Researcher: The target is a twin-arginine translocation signal domain-containing protein, with this sequence: MKRREFLKKASTVATIGGVVATAGCIGGGGGLEIQSHRASSGMFGGLEIVGTAKNTSSRTLSYAQVEAVFYDSRGTQLESGFDNINNLGAGRTWEFSIPYLGFDESRVHSYEVFAR

The starting binder is a nanobody, numbered sequentially along its chain: QVQLVESGGGLVQAGGSLRLSCAASGFTISTYHAYWYRQAPGKEREWVAAISKNGVSTRYADSVKGRFTISRDNAKNTVYLQMNSLKPEDTAVYYCNVRRVRPSGPDIAYWGQGTQVTVSA

Computed backbone of the complex, before any changes:
């Protein structure tokens, strides 16, 4: 899949029902796995990325983080955001919510999520 | 008995300050983003300020930027709005709102009943 076509597909799906971005979604940060994510424009406005992440390790994660990086239609990186949790137990799933709080929300075209 | 209760409103002269509080009971606000709205008589309710659940990110309407500060104390289950340099056009009922968008399931939101702020010339 060409890069330009990938961005078009991600943009189209993200506008209506949320998009499962594929790059960088599986964590290298000690067992945190992102299992779902989507873009939402709730009834109160504002773009946010909501989803689930699971501690797939056998240990409690003392700190877990999901970062969202946002892009415009040309692929230019915009503001990023994150959500975090302390002491996520082994095998437990965490619901994350990451608001976009940059001044240029109307430019946002796509996003990627990363477990940290 | 889930509820949000605003307090701290009142009558103040222009240029004065007030601090509003929004105390949650029956649920824990640490997993909710928090918002302040206001509504003047005969007008639509308008957004004033927002703070993310972890307290790191804030956003303000242009009309209050630089004068109002939203904050939260999750240990006290409370959200605050510090209002400085108040103007007559800030006169309104102020509402606290907390919201949680879930990856699946319904969005959850709670509203307070409001507290009156009146700014006299």
């Amino acid at each position: 899949m060409k890069r330009r076509e990938f961005l078009k597909k991600a943009s189209t799906v993200a506008t209506i029902g949320g998009v499962v971005a594929t790059a960088g979604c599986i964590g290298g940060g000690g067992g945190l796995e992102i299992q779902s994510h989507r873009a939402s424009s709730g009834m109160f406005g504002g773009l946010e990325i909501v989803g689930t992440a699971k501690n797939t390790s056998s240990r409690t994660l003392s700190y877990a983080q999901v970062e969202a990086v946002f892009y415009d239609s040309r692929g230019t990186q915009l503001e990023s955001g994150f959500d975090n949790i302390n002491n996520l137990g082994a095998g437990r799933t965490w619901e994350f919510s990451i608001p976009y709080l940059g001044f240029d929300e109307s430019r946002v075209h796509s996003y990627e999520v990363f477990a940290r | 008995q889930v509820q949000l209760v605003e307090s701290g409103g009142g009558l103040v002269q222009a240029g004065g300050s007030l601090r509003l509080s929004c105390a949650a009971s029956g649920f824990t606000i640490s997993t909710y983003h928090a918002y302040w709205y206001r509504q003047a008589p005969g007008k639509e309710r308008e957004w004033v300020a927002a703070i993310s659940k972890n307290g790191v990110s804030t956003r303000y309407a242009d009309s209050v930027k630089g004068r109002f500060t939203i904050s939260r104390d999750n240990a006290k289950n409370t959200v605050y709005l510090q209002m400085n340099s108040l103007k007559p056009e800030d006169t309104a009922v102020y509402y606290c709102n907390v919201r949680r968008v879930r990856p699946s399931g319904p969005d959850i939101a709670y509203w307070g009943q409001g507290t009156q702020v009146t700014v006299s010339a």

How does it sit?

Modeller: Every structure and outcome here is computed, with no experimental check. The nanobody lies across the target's strands and neighbouring loops. Its CDR3 meets target R38, F44, E48 and E95, while H33 in CDR1 hydrogen-bonds to target S97. In CDR2, K53 pairs with target D83, V56 rests on target F82, and R59 on target L101.

Researcher: Is there any binding benefit from R99M+P103Q in CDR3?

Modeller: None, the pair is a predicted liability. Originally, binder R99 leans on target F44, while P103 nestles against target G51, T52 and E95 and makes a backbone hydrogen bond to R38. The variant has no dependable placement. Losing a charge or loosening the proline-braced loop could each be responsible. The starting design remains the reference, our best so far.

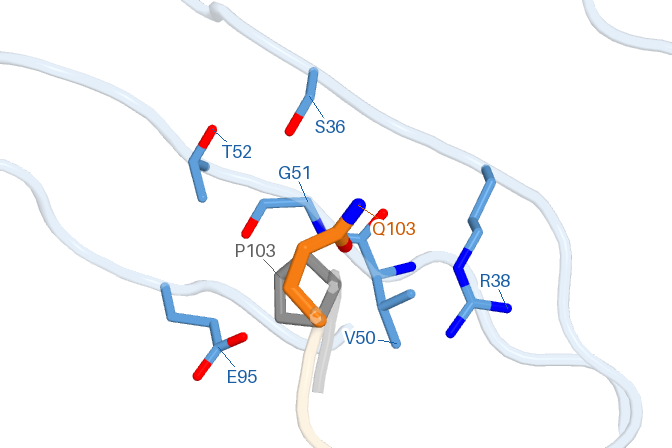
P103Q near target R38, G51, T52 and E95, with the old side chain gray, the new one orange and target residues blue. Only one of the repeated predictions is pictured each time, with dashes for its possible hydrogen bonds; only those that persist from model to model count as bonds in the text.

Researcher: Where does N54H land relative to the reference?

Modeller: Below it, in the prediction. N54 in CDR2 only grazes target F82, D83 and N84, and with histidine the docking becomes uncertain. Such light contacts explain little, though a larger ring may fit this edge poorly.

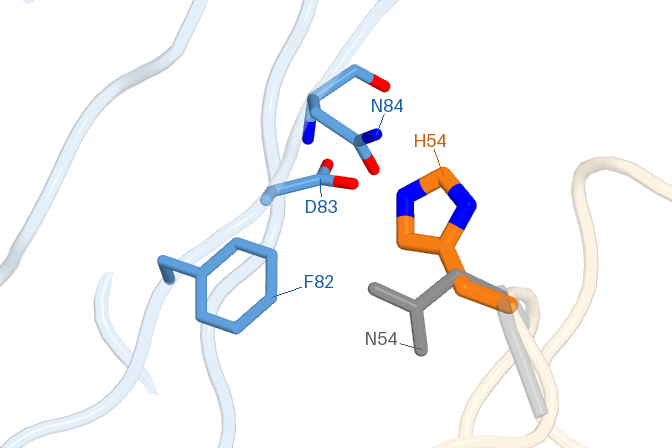
N54H laid onto the earlier design's pose, beside target F82, D83 and N84.

Researcher: Does R102S retain, exceed or fall short of the reference's binding?

Modeller: It is predicted to fall short. R102 in CDR3 forms a salt bridge with target E95 and a backbone hydrogen bond to target R38. Serine cannot supply that charge, which may matter here, but the variant's position is too uncertain to tell which contacts survive.

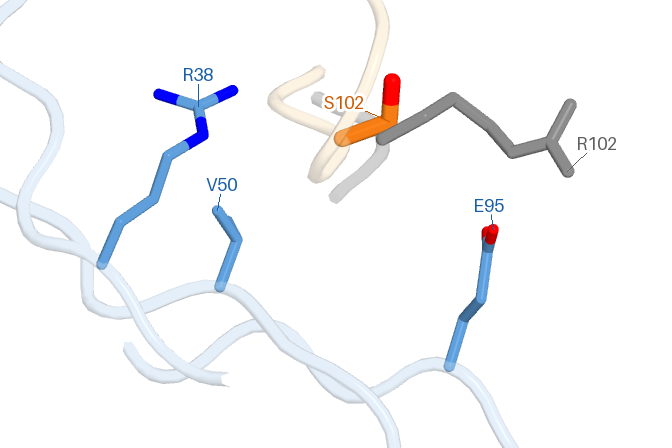
R102S with target R38, V50 and E95.

Researcher: Does V56I+S57Q in CDR2 improve affinity?

Modeller: Yes, predicted affinity improves. Isoleucine keeps valine's hydrophobic contact with target F82. S57 only brushes target L101, whereas the longer glutamine lies against F82 and hydrogen-bonds to its backbone. Binder R99 and A109 leave target F44. An amide suits an exposed strand backbone, although the credit belongs to both mutations together. This becomes the reference.

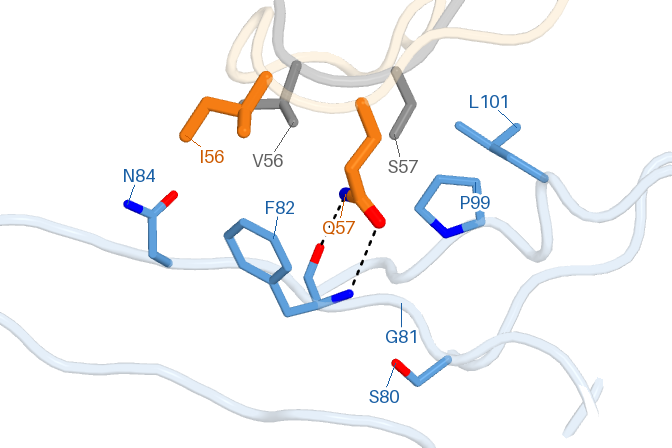
V56I+S57Q with target G81, F82 and L101.

Researcher: Does Q57I+R59F bring any benefit?

Modeller: None, it is a large predicted liability. In the reference, Q57 bonds to the backbone of target F82, and R59 lies along target L101 and bonds to the backbone of G102. Neither replacement side chain can donate a hydrogen bond, a plausible reason why no reliable complex emerges.

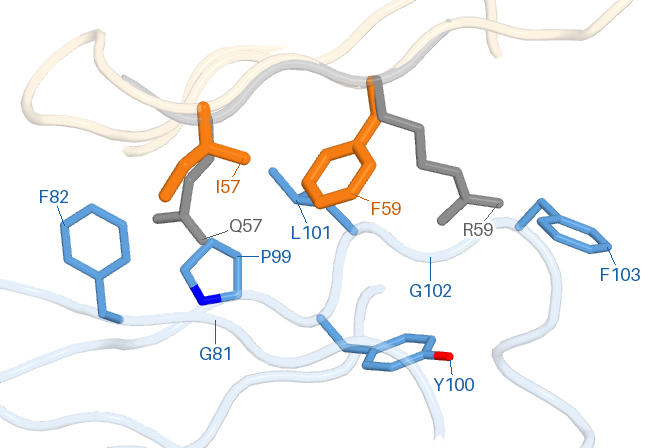
Q57I+R59F laid onto the earlier design's pose, near target F82, L101 and G102.

Researcher: Where does R99L stand against the reference?

Modeller: Below it, as modelled. By now binder R99 touches target G42, hydrogen-bonds to the G46 backbone and forms a salt bridge with E48. With leucine, the binder's placement is unresolved. This polar site probably favors arginine's reach and charge.

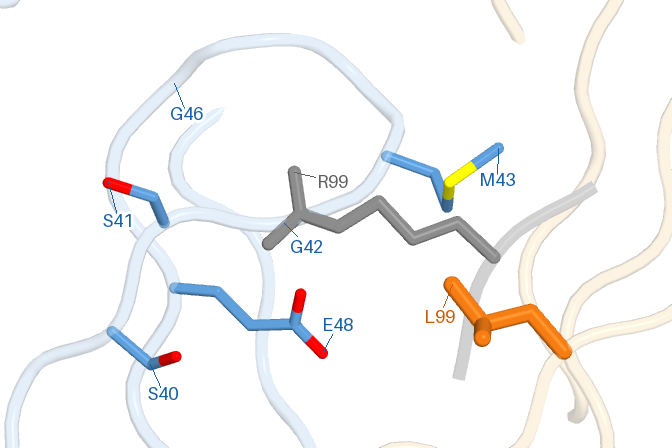
R99L with target G42, G46 and E48.

Researcher: Does Y35E in CDR1 match, beat or trail the reference?

Modeller: It trails in predicted binding. The tyrosine skims target E48, the glutamate skims target F44, and binder W111 loses its contact with F44. Removing an aromatic ring and putting an acid near E48 may both be unfavorable.

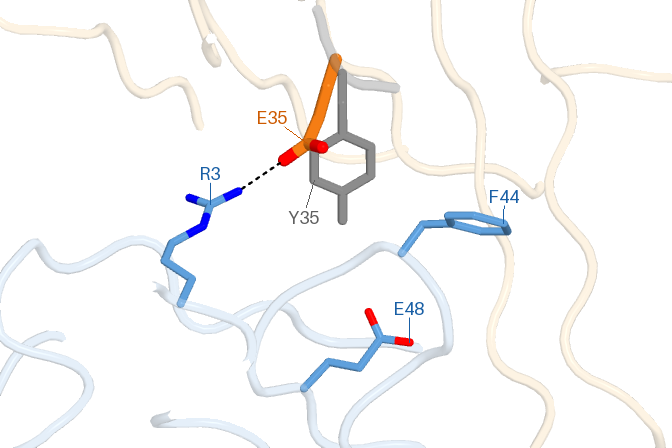
Y35E with target F44 and E48.

Researcher: Does P103K raise affinity?

Modeller: No, predicted affinity drops sharply. Proline fits against target G51, T52 and E95, with the backbone bonded to R38, while the lysine variant has no trustworthy pose. Nearby E95 might seem to invite a positive charge, but a compact, rigid residue appears to matter more.

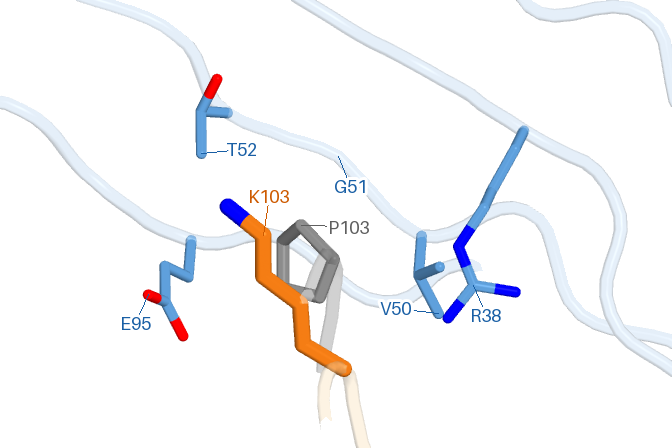
P103K with target R38, G51, T52 and E95.

Researcher: Is anything gained from V101N+R102T in CDR3?

Modeller: No predicted benefit, and no harm. V101 rests on target E48 and V50; asparagine keeps E48, leaves V50 and hydrogen-bonds to S40. Threonine preserves the backbone bond to target R38 but gives up the E95 salt bridge. Elsewhere, binder D107 pairs with target R38, Y35 meets target G46, and R45 meets target F44. These gains may compensate, so the E95 bridge is dispensable in this setting despite the R102S result. The reference is unchanged.

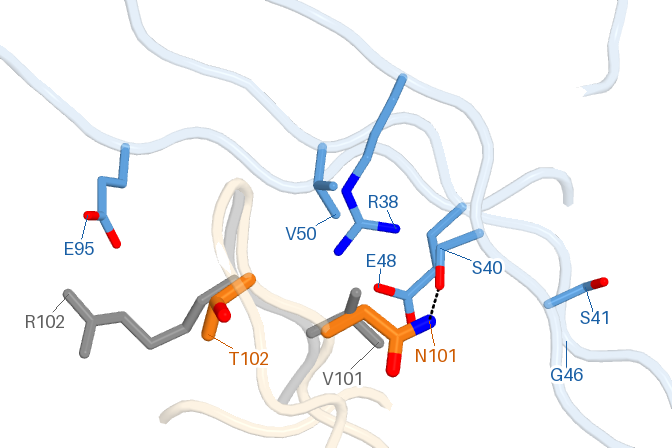
V101N+R102T with target R38, S40, E48, V50 and E95.

Researcher: How does N54L place?

Modeller: Below the reference, by prediction. In the current pose, binder N54 hydrogen-bonds to target N84, which leucine merely brushes. Taken with the histidine result, this suggests that a small amide suits the spot.

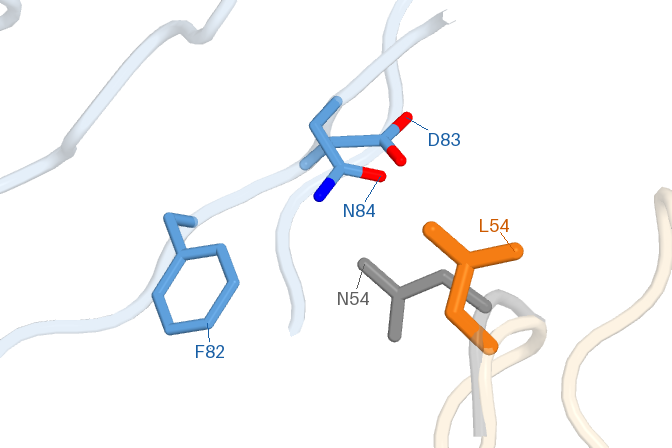
N54L with target F82, D83 and N84.

Researcher: Does Q57I alone retain, exceed or fall short of the reference?

Modeller: It falls far short in the prediction. Glutamine lies against target F82 and bonds to its backbone, while isoleucine leaves the docking unsettled. This mutation suffices for a large loss without R59F, probably because a branched hydrocarbon cannot satisfy that backbone.

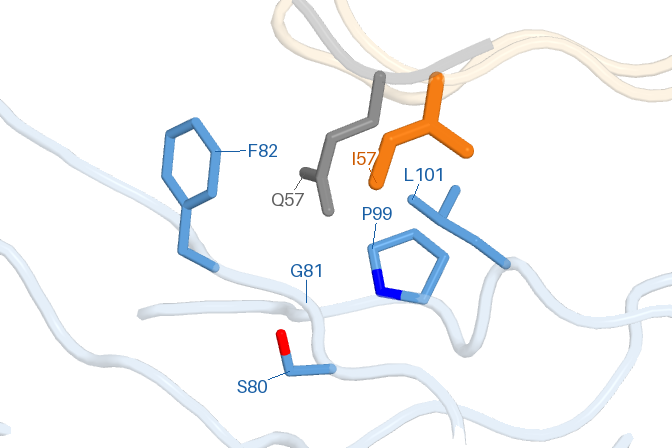
Q57I with target G81, F82 and L101.

Researcher: Is affinity any higher with A109E in CDR3?

Modeller: No, predicted affinity is steady. Neither alanine nor glutamate makes a lasting target contact, so the position seems free to take a charge. Binder D107 gains a hydrogen bond to target S40 without a clear payoff, and A109 stays.

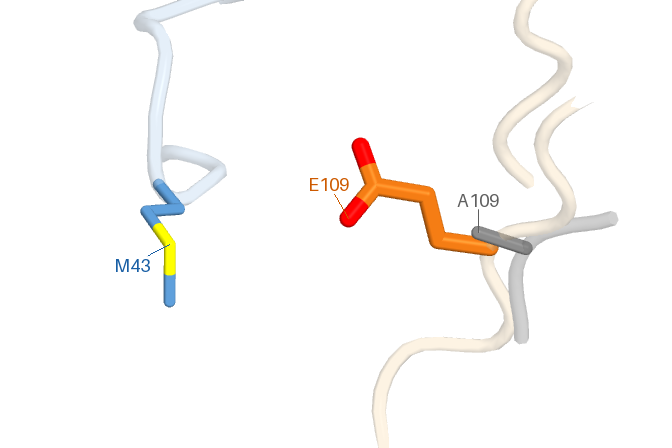
A109E with target M43.

Researcher: Any binding benefit from N97W in CDR3?

Modeller: Yes, a predicted benefit. Asparagine has no consistent contact, but tryptophan reaches target F44. Binder Y35 also meets target G46, while R99 hydrogen-bonds to target S40 and V101 settles against it. The broad indole likely gives this glycine-rich target loop a surface to rest on. The variant is the new reference.

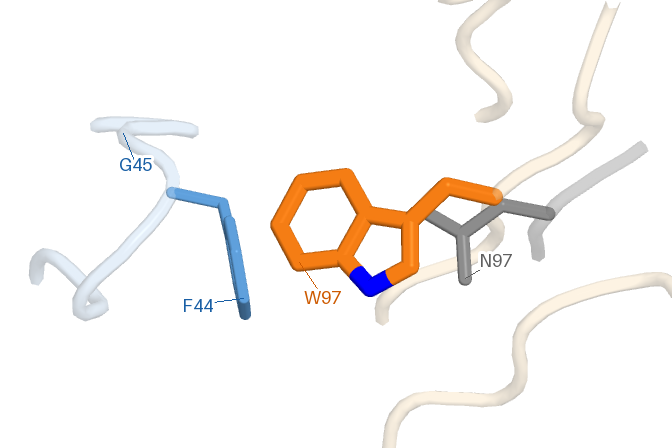
N97W with target F44 and G45.

Researcher: Where does W97F+R99L land?

Modeller: Far below the reference, as computed. W97 contacts target F44, and R99 engages target S40, S41, the G46 backbone and E48. Neither replacement holds a steady contact. Binder Y35 and V101 lose contacts too, and new bonds from H33 to target E48 and from K53 and R100 to target E95 do not make up for it. R99L is already unfavorable alone in an earlier reference, so phenylalanine's share is unclear.

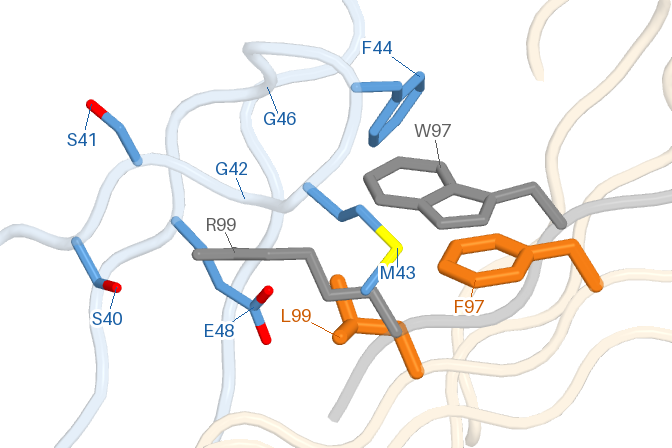
W97F+R99L with target S40, F44, G46 and E48.

Researcher: Does A50G in CDR2 hold level with the reference, exceed it or fall short?

Modeller: It exceeds it by a wide predicted margin. Alanine and glycine both hardly meet target L101, so the differences lie nearby. Binder Y35 gains contact with L101 and framework W47 with target F103, while R59 leaves target G102 and reaches E79. Removing the methyl group may let this target loop settle against the binder's aromatic residues. A50G joins the reference.

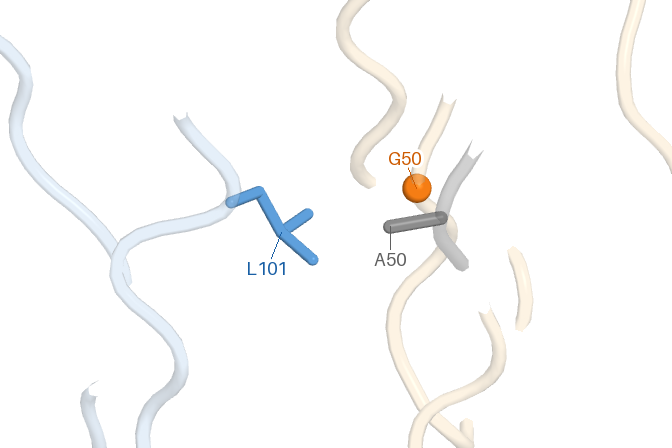
A50G with target L101.

Researcher: Does H33L+P103E improve affinity?

Modeller: No, predicted affinity falls steeply. H33 in CDR1 sits against target E48 and P99 and hydrogen-bonds to S97, while P103 retains its fit at target G51, T52 and E95 and its backbone bond to R38. The variant cannot be placed with confidence. Leucine cannot make histidine's hydrogen bond, and glutamate would put a flexible acid beside E95, but their effects cannot be separated.

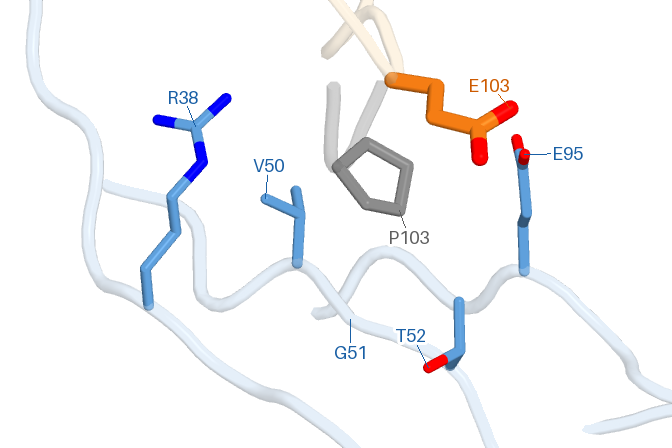
P103E laid onto the earlier design's pose, near target R38, G51, T52 and E95.

Researcher: Which design is best overall?

Modeller: The one carrying A50G+V56I+S57Q+N97W, which has a confidently modelled interface and is predicted to bind far better than the start. Its sequence is: QVQLVESGGGLVQAGGSLRLSCAASGFTISTYHAYWYRQAPGKEREWVAGISKNGIQTRYADSVKGRFTISRDNAKNTVYLQMNSLKPEDTAVYYCWVRRVRPSGPDIAYWGQGTQVTVSA

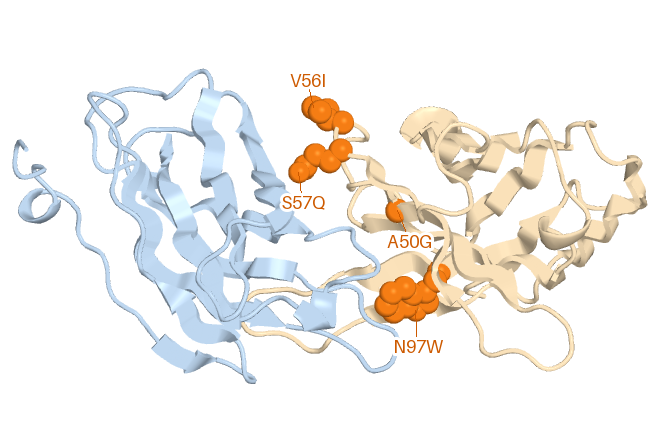
The whole final complex, with the target pale blue, the binder pale orange and side chains that differ from the start as orange spheres.

Researcher: What does this target want from a binder?

Modeller: The predictions favor aromatic surfaces against its loops and well-placed polar groups along its strands. Binder W97 and W111 meet target F44, with Y37 bonding to its backbone. Y35 and W47 receive the target's L101 to F103 stretch, apparently helped by glycine at binder position 50.

At target F82, they favor a hydrophobic residue at binder 56 alongside glutamine at 57, with a small amide at 54. Binder R99 supplies a long, positive side chain for target E48 and the S40 to G46 region, and P103 a compact, rigid fit by target G51 and T52. Binder H33 bonds to target S97, and K53 and R59 pair with target D83 and D104, though no single mutation tests these residues.

The predictions argue against hydrophobic replacements at binder 54, 57 and 99, histidine at 54, an acid at 35, serine alone at 102, and long, flexible side chains at 103. There appears to be more freedom at 109, and at 101 and 102 when they change together.